Replacements at a nanobody interface on an acetolactate synthase regulatory subunit domain

The surface of the target covered by this binder is built mostly from strands. One stretch runs from Cys31 to Glu37 and continues into a loop at His38 and Glu39. Beside it lie Lys4, Ile5 and Arg6, then Ser45 and Glu47 to Glu49, with Phe78 close by. The surface is mixed: Ile5, Ile33, Leu48 and Phe78 are greasy, while Glu37, Glu39, Glu47 and Glu49 carry negative charge. The target is the acetolactate synthase 3 regulatory subunit domain protein from Sphingomonadales, and the sequence shown may be one domain of it.

Target sequence: MNDKIRIDFAMAEGAVLRVLGLIERRGYRLCAIGMTEHEDGETASMELEIAARDAGRDLAVLDRQIRRLVGIRAVARFPMPMASAA

The binder is a nanobody, a single antibody domain that binds through three loops, CDR1 to CDR3. Numbering is sequential along each chain shown, not an antibody scheme.

Starting binder sequence: QVQLQESGGGLVQTGGSLRLSCKASGRTSSLRVMAWSRQAPGKQREFVASINLSFDSTYYSGSVKGRFTVSRDNAKETVYLQMNDLKPEDSAVYYCAAAGGFFSINSVDSYKYWGRGTQVTVSS

In silico complex, binder last:
């Protein structure tokens, strides 16, 4: 059962590798990677399927860590959490 | 192996509509994206639209955004391209394409599987 996350980011040297490296260092396996370069030529999105290697990983922690990386514009998890719960 | 089969092409007047279908068969469980591209005579094949089969997210080239809609059935083995407000410049052979777990959505070079194509002709 894979976790699904979409990341919108500014294209810069090393941006993709910083995101993927963080995910693997935090104990997730990368199962699928889809990338879209937006028409502005400056931003892109990654749609990732990932799987925690061990029980007890908290996707909300990973979400916050990704958001702190330089150039990250948005992170969304799927299915999307309810605003008041989850 | 994955095989892709397009259908639904034809002749239509400017302003008209067509719906294309693409059925995937074979080892389809590894597919993550299905897409449409097109090629007019003397031109390079260009990306048109895609759907990520895991996220149900869609993406469109600027030339078709707002006029074309990509969708899929519940079995996730057939995708559709609804083409509205067709223009003569939309005339082309339309190809279905698919890829597995690593792909760049708007690059035709990243797609591994291709159909034989279906002709769409939009008359003045």
């Amino acid at each position: 059962m894979n976790d699904k996350i979409r990341i919108d980011f500014a294209m810069a040297e090393g941006a993709v590798l910083r995101v993927l490296g963080l995910i693997e260092r935090r104990g997730y396996r990368l199962c699928a990677i889809g990338m879209t370069e937006h028409e502005d030529g400056e931003t892109a999105s990654m749609e990732l399927e990932i799987a925690a290697r061990d029980a007890g990983r908290d996707l909300a922690v990973l979400d916050r860590q990704i958001r702190r990386l330089v150039g990250i514009r948005a992170v969304a998890r799927f299915p999307m959490p309810m605003a008041s719960a989850a | 192996q994955v095989q892709l089969q397009e259908s639904g092409g034809g002749l239509v007047q400017t302003g008209g509509s067509l719906r294309l279908s693409c059925k995937a068969s074979g080892r389809t469980s590894s597919l993550r994206v299905m897409a449409w591209s097109r090629q007019a005579p003397g031109k390079q094949r260009e990306f048109v639209a895609s759907i990520n089969l895991s996220f149900d997210s869609t993406y469109y080239s600027g030339s078709v955004k707002g006029r074309f809609t990509v969708s899929r059935d519940n079995a996730k083995e057939t995708v559709y391209l609804q083409m509205n407000d067709l223009k003569p410049e939309d005339s082309a052979v339309y190809y279905c394409a698919a890829a597995g777990g690593f792909f760049s959505i708007n690059s035709v070079d990243s797609y591994k599987y291709w159909g034989r194509g279906t002709q769409v002709t939009v008359s003045s």

The structures and the binding changes alike were computed, the latter from how a structure prediction model judged each variant's interface; nothing was measured. In the starting model, Arg32 of CDR1 formed a salt bridge with target Glu49. In CDR2, Phe55 lay against target Lys4, Ile5, Glu47, Leu48 and Phe78, with Asn52, Ser54, Ser57 and Tyr59 around it. CDR3 ran along the target's Ile33 to Met35 stretch, joined to it by backbone-to-backbone hydrogen bonds from Gly101, Phe103 and Ile105. Each mutant below was compared with the parent sequence, meaning the best design up to that point.

The first mutant carried I105Y, in CDR3. Binding of the target by this binder after I105Y was predicted to improve. Ile105 had touched target Thr36 and shared a backbone-to-backbone hydrogen bond with Met35. Tyr105 kept that bond, spread over Gly34, Met35 and Thr36, and added a hydrogen bond to Glu47. Binder Tyr59 also gained a bond to Glu47, while Asn52 lost its own. Tyrosine probably suited the site because it combines an aromatic ring with a polar hydroxyl. I105Y was carried forward.

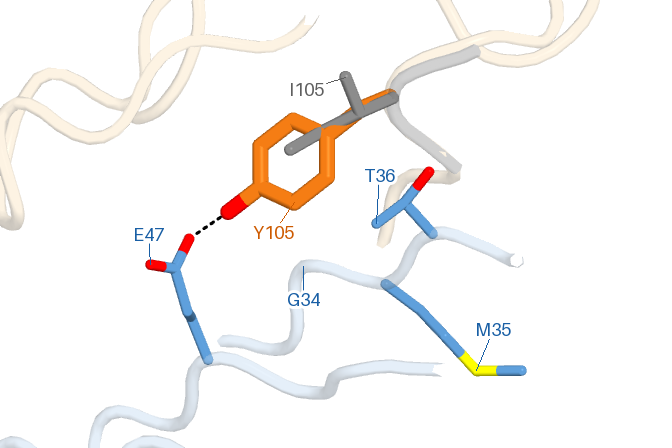
I105Y in binder CDR3, with target residues Gly34, Met35, Thr36 and Glu47; the old side chain is gray, the new one orange and the target blue. Each close-up shows one of several predicted models, with close polar atoms joined by dashes; the text counts only contacts that most of the models share.

Next came N106R, the neighboring CDR3 position. Looking at N106R, the predicted binding verdict was neutral. Asn106 had made only light contact with target Thr36 and Glu37. Arg106 lay against Thr36, hydrogen bonded to it, and formed a salt bridge with Glu39. Opposite charges make that pairing reasonable, but the contacts do not explain why it brought no predicted gain. The parent sequence kept Asn106.

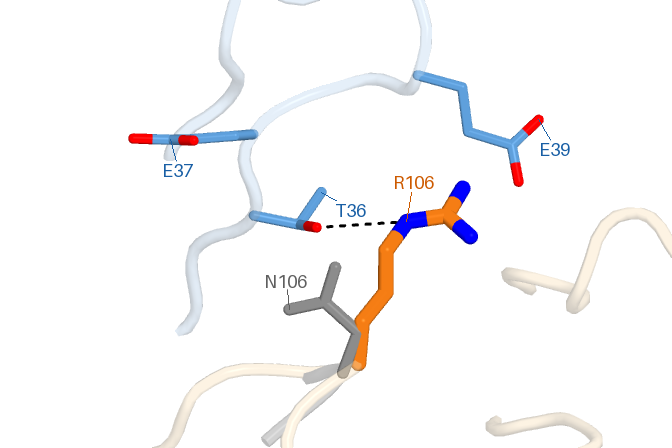
N106R in binder CDR3, with target residues Thr36, Glu37 and Glu39.

The next mutant combined Y59S in CDR2 with F102N, F103D and N106H in CDR3. This set within the binding region of the binder was predicted to strongly disfavor binding to the target. In the parent sequence, Tyr59 touched target Thr36 and hydrogen bonded to Glu47, Phe102 rested on Ile33, and Phe103 covered Ile33 and Gly34 while its backbone bonded to Ile33 and Met35. The model gave no reliable placement for the mutant, so its new contacts are unknown. Losing three aromatic side chains to smaller, polar ones may have cost much of the packing, though no single replacement can be blamed. The parent sequence stayed unchanged.

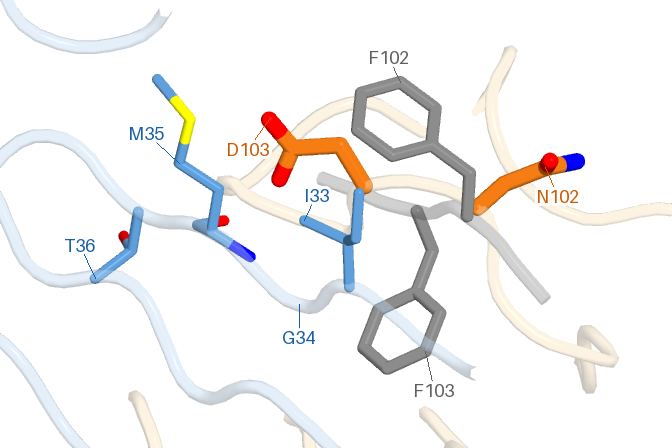
F102N and F103D laid onto the earlier design's pose, with target residues Ile33, Gly34, Met35 and Thr36.

F55L and S57N in CDR2 were then joined with F102Y and Y105N in CDR3. This variant of the binder was predicted to lose a great deal of affinity. Phe55 had covered target Lys4, Ile5, Glu47, Leu48 and Phe78; Ser57 had hydrogen bonded to Glu47; Phe102 had rested on Ile33; and Tyr105 had held its place against Gly34, Met35, Thr36 and Glu47. Again, no dependable pose emerged. Leucine and asparagine both lack an aromatic ring, which possibly weakened the contacts at 55 and 105, but the four effects cannot be separated. None was kept.

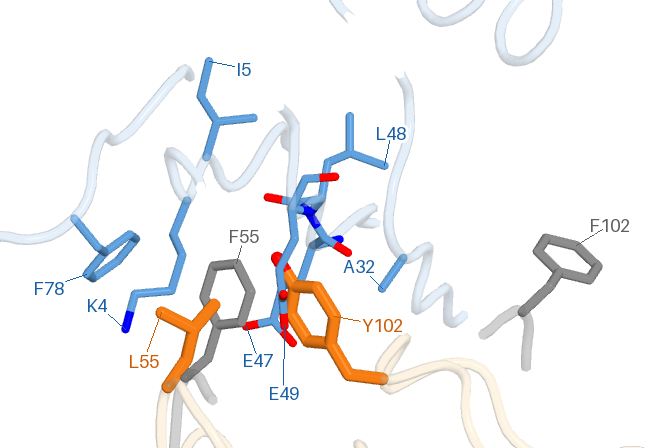
F55L and F102Y laid onto the earlier design's pose, with target residues including Lys4, Ile5, Ala32, Glu47 and Phe78.

G101W placed the largest natural side chain where CDR3 had none. If G101W were tested, it would be expected to come out behind the parent sequence. Gly101 had shared a backbone-to-backbone hydrogen bond with target Ile33. Trp101 instead lay against Ala32 and Ile33, and that bond was gone. The added aromatic surface probably did not repay the lost bond. Gly101 remained in the parent sequence.

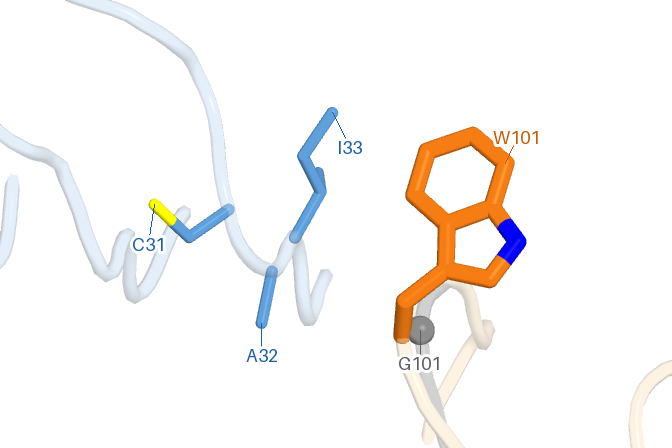
G101W in binder CDR3, with target residues Cys31, Ala32 and Ile33.

F103V shortened a side chain in the middle of CDR3. F103V was predicted, relative to the parent sequence, to be highly beneficial for binding the target. Phe103 had covered target Ile33 and Gly34. Val103 gave up that side-chain contact but kept both backbone-to-backbone hydrogen bonds, to Ile33 and Met35. Elsewhere in the binder, Tyr59 reached target His38, Tyr105 gained contact with Glu47, and Asn106 hydrogen bonded to Thr36. The smaller valine may have let these neighbors settle more closely. F103V joined I105Y in the parent sequence.

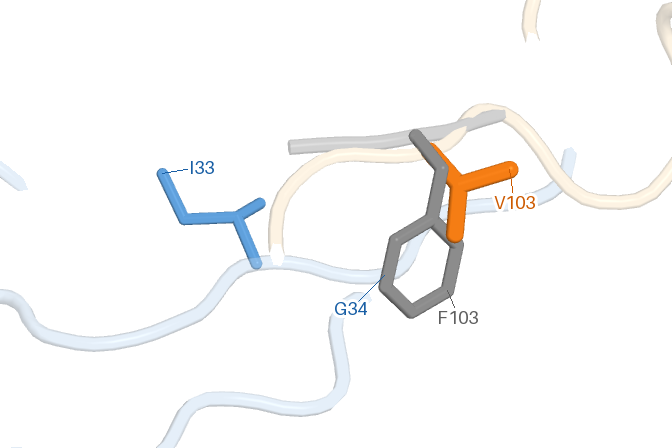
F103V in binder CDR3, with target residues Ile33 and Gly34.

F55D changed the central aromatic residue of CDR2. Binding of the target by this binder after F55D was predicted to deteriorate sharply. Phe55 had been nestled among target Lys4, Ile5, Glu47, Leu48 and Phe78. With Asp55 the model found no trustworthy arrangement. A short, charged side chain probably cannot replace a large ring on a patch containing Ile5, Leu48 and Phe78. Phe55 was retained.

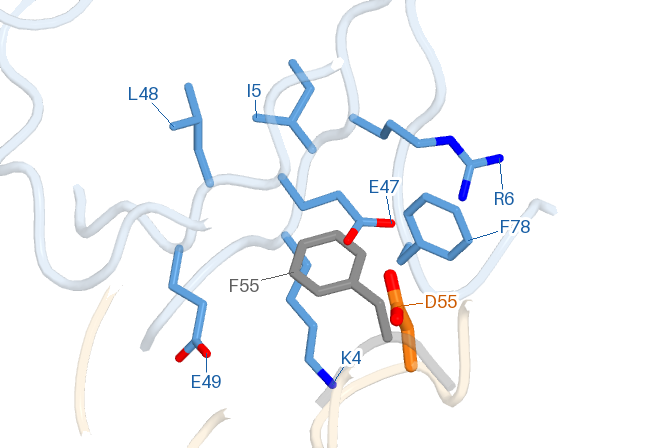
F55D laid onto the earlier design's pose, with target residues including Lys4, Ile5, Glu47, Leu48 and Phe78.

Y105R put a positive charge at position 105 in CDR3. Looking at Y105R, the predicted binding verdict was strongly unfavorable. Tyr105 had touched target Gly34, Met35, Thr36 and Glu47 and hydrogen bonded to Glu47. Arg105 kept the backbone bond to Met35 and made a salt bridge with Glu47, but of the packing only Gly34 remained. Binder Asn52 gained a bond to Glu47, while Asn106 lost its bond to Thr36. The attraction of opposite charges apparently did not make up for the missing aromatic contact. Tyr105 stayed.

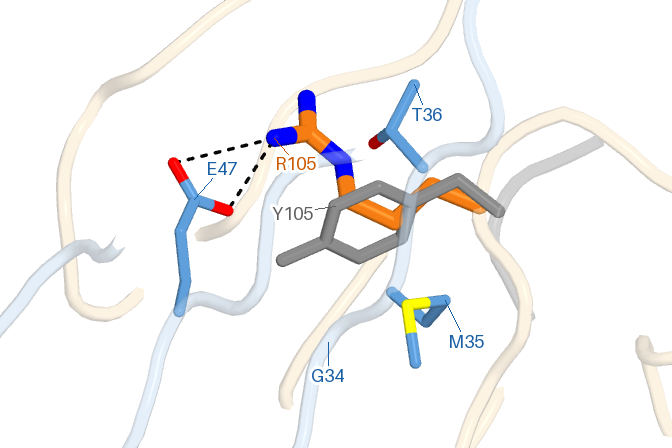
Y105R in binder CDR3, with target residues Gly34, Met35, Thr36 and Glu47.

F55W and S57N in CDR2 were combined with V103M and S104W in CDR3. Together, within the binding region of the binder, they were predicted to strongly disfavor binding to the target. Phe55 had filled its patch around target Ile5 and Phe78, Ser57 had bonded to Glu47, Val103 had held its backbone bonds to Ile33 and Met35, and Ser104 had only grazed Met35. The mutant had no reliable pose. Every replacement was larger than the residue it displaced, so crowding is a possible cause, but which one mattered is unresolved. The parent sequence did not change.

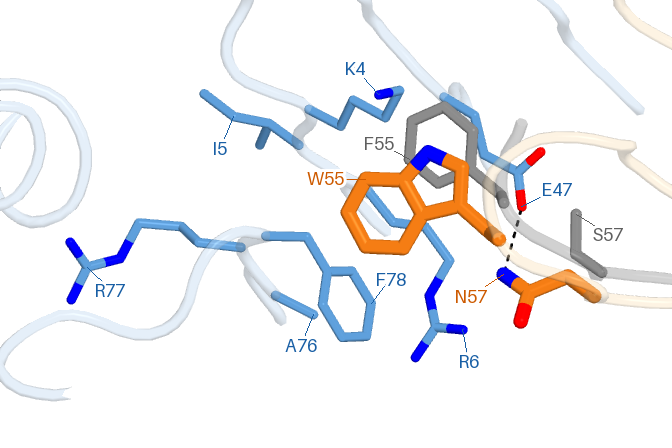
F55W and S57N in binder CDR2, with target residues including Lys4, Ile5, Glu47 and Phe78.

The following mutant held R32K in CDR1 and G101W, V103F and Y105I in CDR3. This variant of the binder was predicted to lose a great deal of affinity. Arg32 had formed the salt bridge with target Glu49, and Lys32 would still be positive. V103F and Y105I restored the starting residues at two positions where replacements had been predicted to help, and G101W had been unfavorable alone. Undoing the earlier changes may account for part of the drop, but with no dependable pose the shares cannot be assigned. All four were set aside.

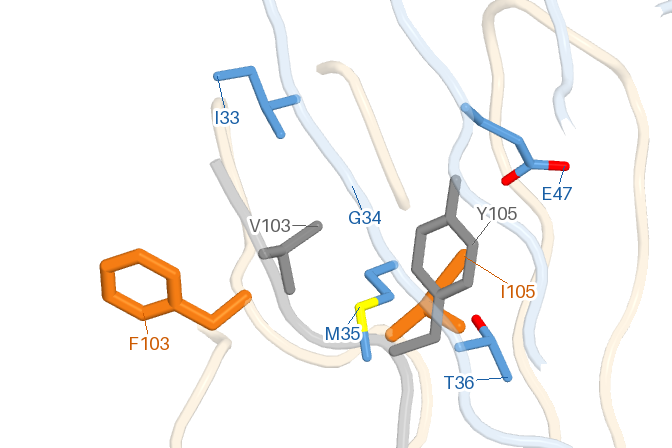
V103F and Y105I in binder CDR3, with target residues Ile33, Gly34, Met35, Thr36 and Glu47.

S54E, S57T and Y59R in CDR2 were tried with Y105F in CDR3. If this mutant were tested, it would be expected to come out far behind the parent sequence. Ser54 had bonded to target Lys4 through its backbone, and to Lys4 and Glu49 through its side chain. Ser57 had bonded to Glu47, Tyr59 had touched Thr36 and His38, and Tyr105 had paired its ring contacts with a bond to Glu47. No convincing pose was found. A glutamate at 54 might be repelled by nearby Glu49, though the other three replacements could matter as much. None was carried forward.

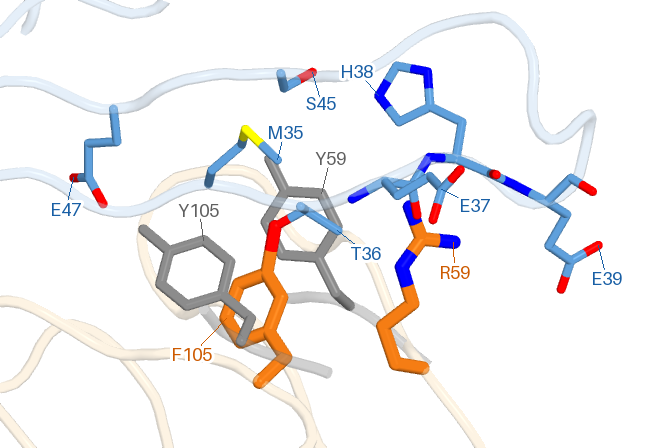
Y59R in binder CDR2 and Y105F in CDR3, with target residues including Met35, Thr36, His38, Glu39 and Glu47.

G101M returned to the start of the CDR3 contact. G101M was predicted, relative to the parent sequence, to be detrimental to binding the target. Met101 kept the backbone-to-backbone bond with target Ile33 and reached Cys31, and binder Arg32 gained contact with Ala32. However, Tyr59 lost its contact with His38, and Asn106 its bond to Thr36. The flexible, greasy side chain probably gained less than its neighbors lost. Gly101 was kept.

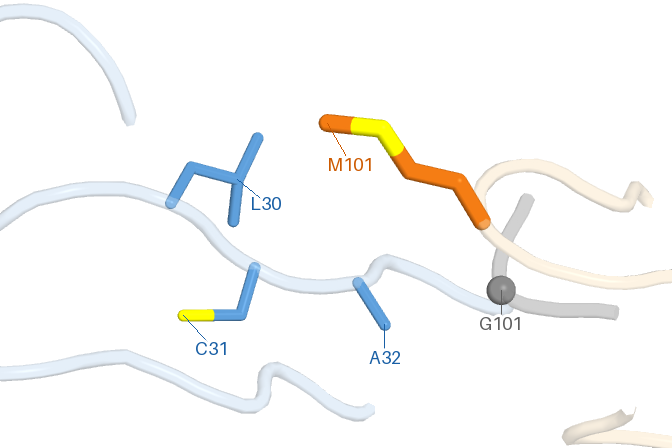
G101M in binder CDR3, with target residues Leu30, Cys31 and Ala32.

N52Y and F55H in CDR2 were combined with F102G and Y105N in CDR3. Binding of the target by this binder after these replacements was predicted to deteriorate sharply. Asn52 had only brushed target Glu47, whereas Phe55 had covered its five-residue patch, Phe102 had rested on Ala32 and Ile33, and Tyr105 had contacted Gly34 through Thr36 and Glu47. The model offered no reliable pose. Glycine has no side chain to pack and asparagine no ring, which may have left gaps, but the contributions remain mixed. The parent sequence was unaltered.

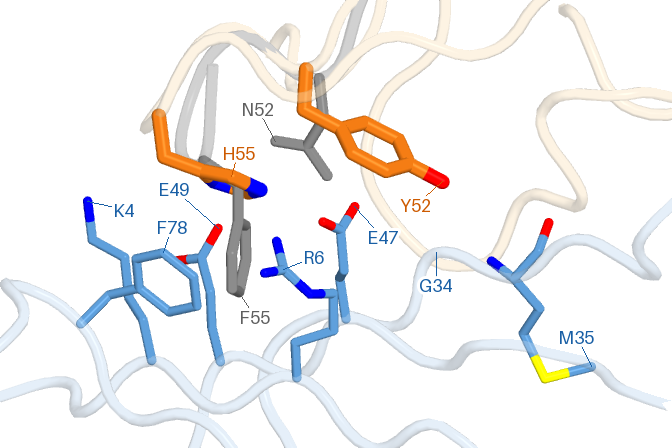
N52Y and F55H laid onto the earlier design's pose, with target residues including Lys4, Met35, Glu47 and Phe78.

G101R gave position 101 a long, positively charged side chain. Looking at G101R, the predicted binding verdict was neutral. Arg101 preserved the backbone-to-backbone bond with target Ile33 and lay against Ala32. It found no acidic partner, which may be why its charge brought no advantage. The parent sequence kept Gly101.

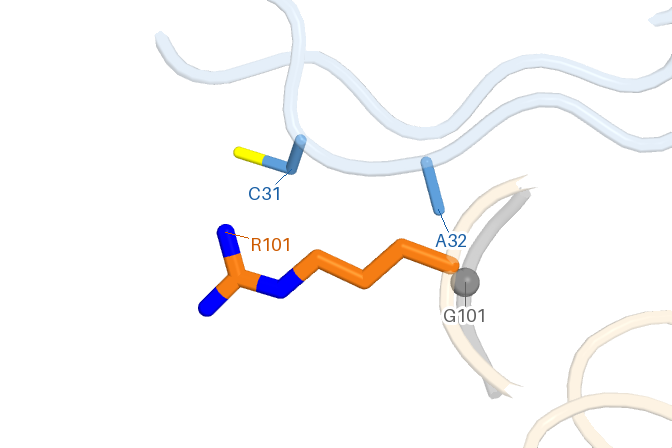
G101R in binder CDR3, with target residues Cys31 and Ala32.

S54M, F55Y and Y59E in CDR2 were joined by S104P in CDR3. Together, within the binding region of the binder, they were predicted to strongly disfavor binding to the target. Ser54 had bonded to target Lys4 and Glu49, Phe55 had covered the greasy patch, Tyr59 had touched Thr36 and His38, and Ser104 had lightly met Met35. No dependable pose was available. Y59E traded an aromatic ring for a negative charge, a plausible but unisolated source of trouble. All four were dropped.

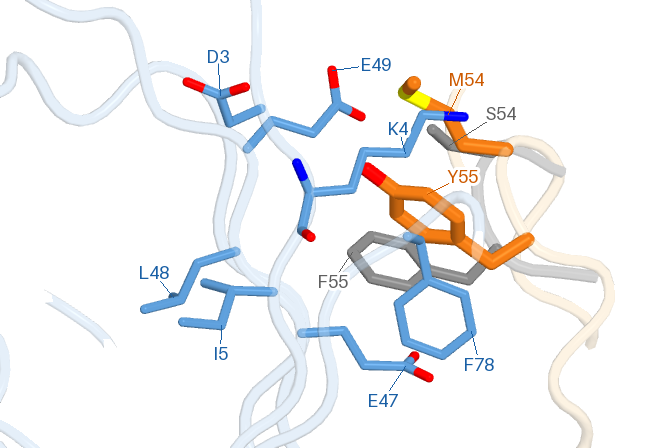
S54M and F55Y laid onto the earlier design's pose, with target residues including Lys4, Ile5, Glu47, Glu49 and Phe78.

G101P, F102L, V103F and Y105L altered four CDR3 positions. This variant of the binder was predicted to lose a great deal of affinity. Here the model did give a pose. The backbone bonds to target Ile33 and Met35 survived, Pro101 touched Ala32, and Phe103 covered Ile33 and Gly34. Leu102 kept Ile33 but lost Ala32, and Leu105 retained only its backbone bond. Leucine has neither a ring nor a hydroxyl, so it probably could not replace Tyr105, though the other changes may also have contributed. The parent sequence stood.

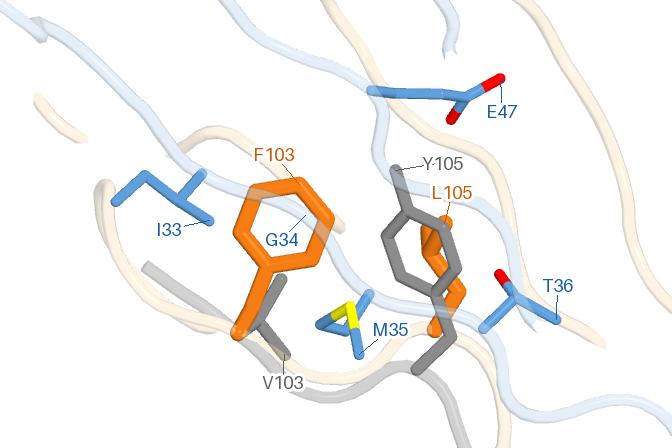
V103F and Y105L in binder CDR3, with target residues Ile33, Gly34, Met35, Thr36 and Glu47.

F55R tested a positive charge at the center of CDR2. If F55R were tested, it would be expected to come out far behind the parent sequence. Phe55 had covered target Lys4, Ile5, Glu47, Leu48 and Phe78, and the mutant yielded no trustworthy pose. Arginine is long enough to reach, but it probably cannot supply the aromatic packing. Phe55 remained.

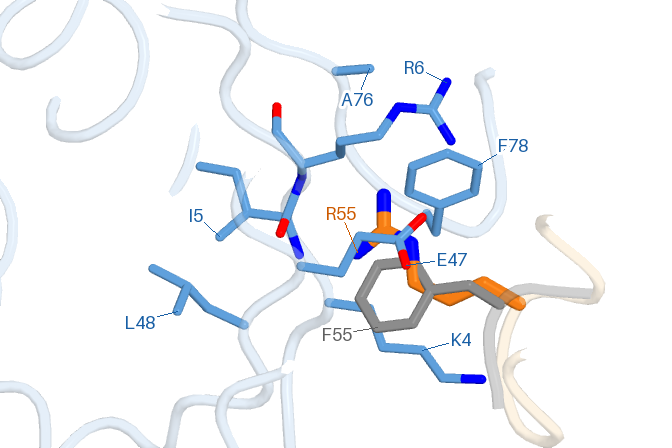
F55R laid onto the earlier design's pose, with target residues including Lys4, Ile5, Glu47, Leu48 and Phe78.

G101Q, S104R, N106R and D109R were introduced together in CDR3. This set was predicted, relative to the parent sequence, to be beneficial for binding the target. Gln101 kept the backbone bond to target Ile33, and its side chain bonded to the backbone of Cys31. Arg104 lay against Met35. Arg106 met Thr36, bonded to it and to the backbone of Glu37, and formed a salt bridge with Glu39. Residue 109 had no steady target contact before or after. Added positive charge near acidic residues may have helped, but the gain belongs to the set. All four were carried forward.

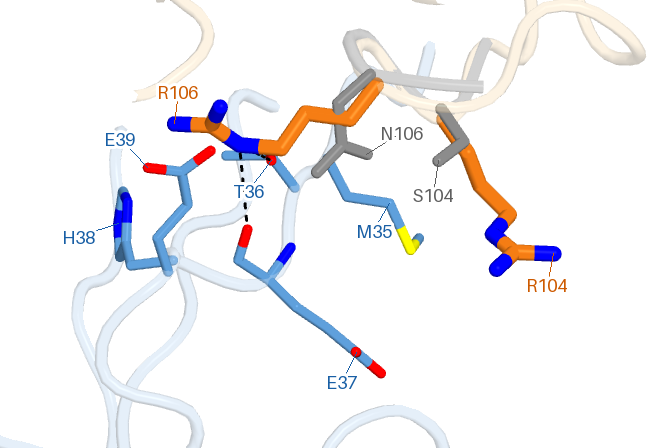
S104R and N106R in binder CDR3, with target residues Met35, Thr36, Glu37, His38 and Glu39.

That mutant was the best design overall, predicted to bind far better than the starting binder. It differs from the start by G101Q, F103V, S104R, I105Y, N106R and D109R, all in CDR3.

Final binder sequence: QVQLQESGGGLVQTGGSLRLSCKASGRTSSLRVMAWSRQAPGKQREFVASINLSFDSTYYSGSVKGRFTVSRDNAKETVYLQMNDLKPEDSAVYYCAAAGQFVRYRSVRSYKYWGRGTQVTVSS

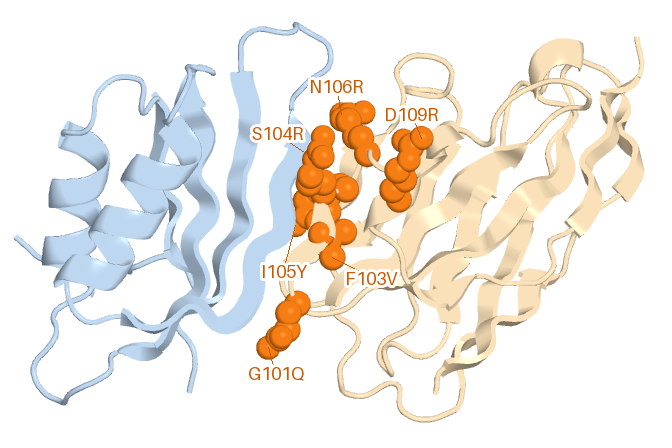
The whole final complex, with the target in pale blue, the binder in pale orange and the side chains that differ from the start as orange spheres.

The predictions favor a binder that keeps a large aromatic residue, Phe55, against the target's Lys4, Ile5, Glu47, Leu48 and Phe78. Aspartate and arginine each failed there alone; leucine, tryptophan, histidine and tyrosine failed only in company, so their own effects are unknown. Position 105 favored tyrosine, which joins ring contact to a hydrogen bond with Glu47. It was predicted to beat isoleucine directly, and arginine was much worse despite its salt bridge. Position 103 favored compact valine over phenylalanine, with its backbone still bonded to Ile33 and Met35.

Position 101 was less clear. Arginine was neutral, tryptophan and methionine were unfavorable, and glutamine appeared only within a favorable set. Arginine at 106 suits Thr36 and Glu39 by its contacts, yet it was neutral alone in an earlier parent sequence. Arginines at 104 and 109 were likewise never isolated. Arg32, Ser54, Ser57, Tyr59 and Phe102 make useful-looking contacts, but they were changed only in combinations that fared badly, so keeping them is the cautious choice. The predictions advise against charge at 55, against giving up the aromatic ring at 105, and against replacing several contact residues at once when the aim is to learn which one matters.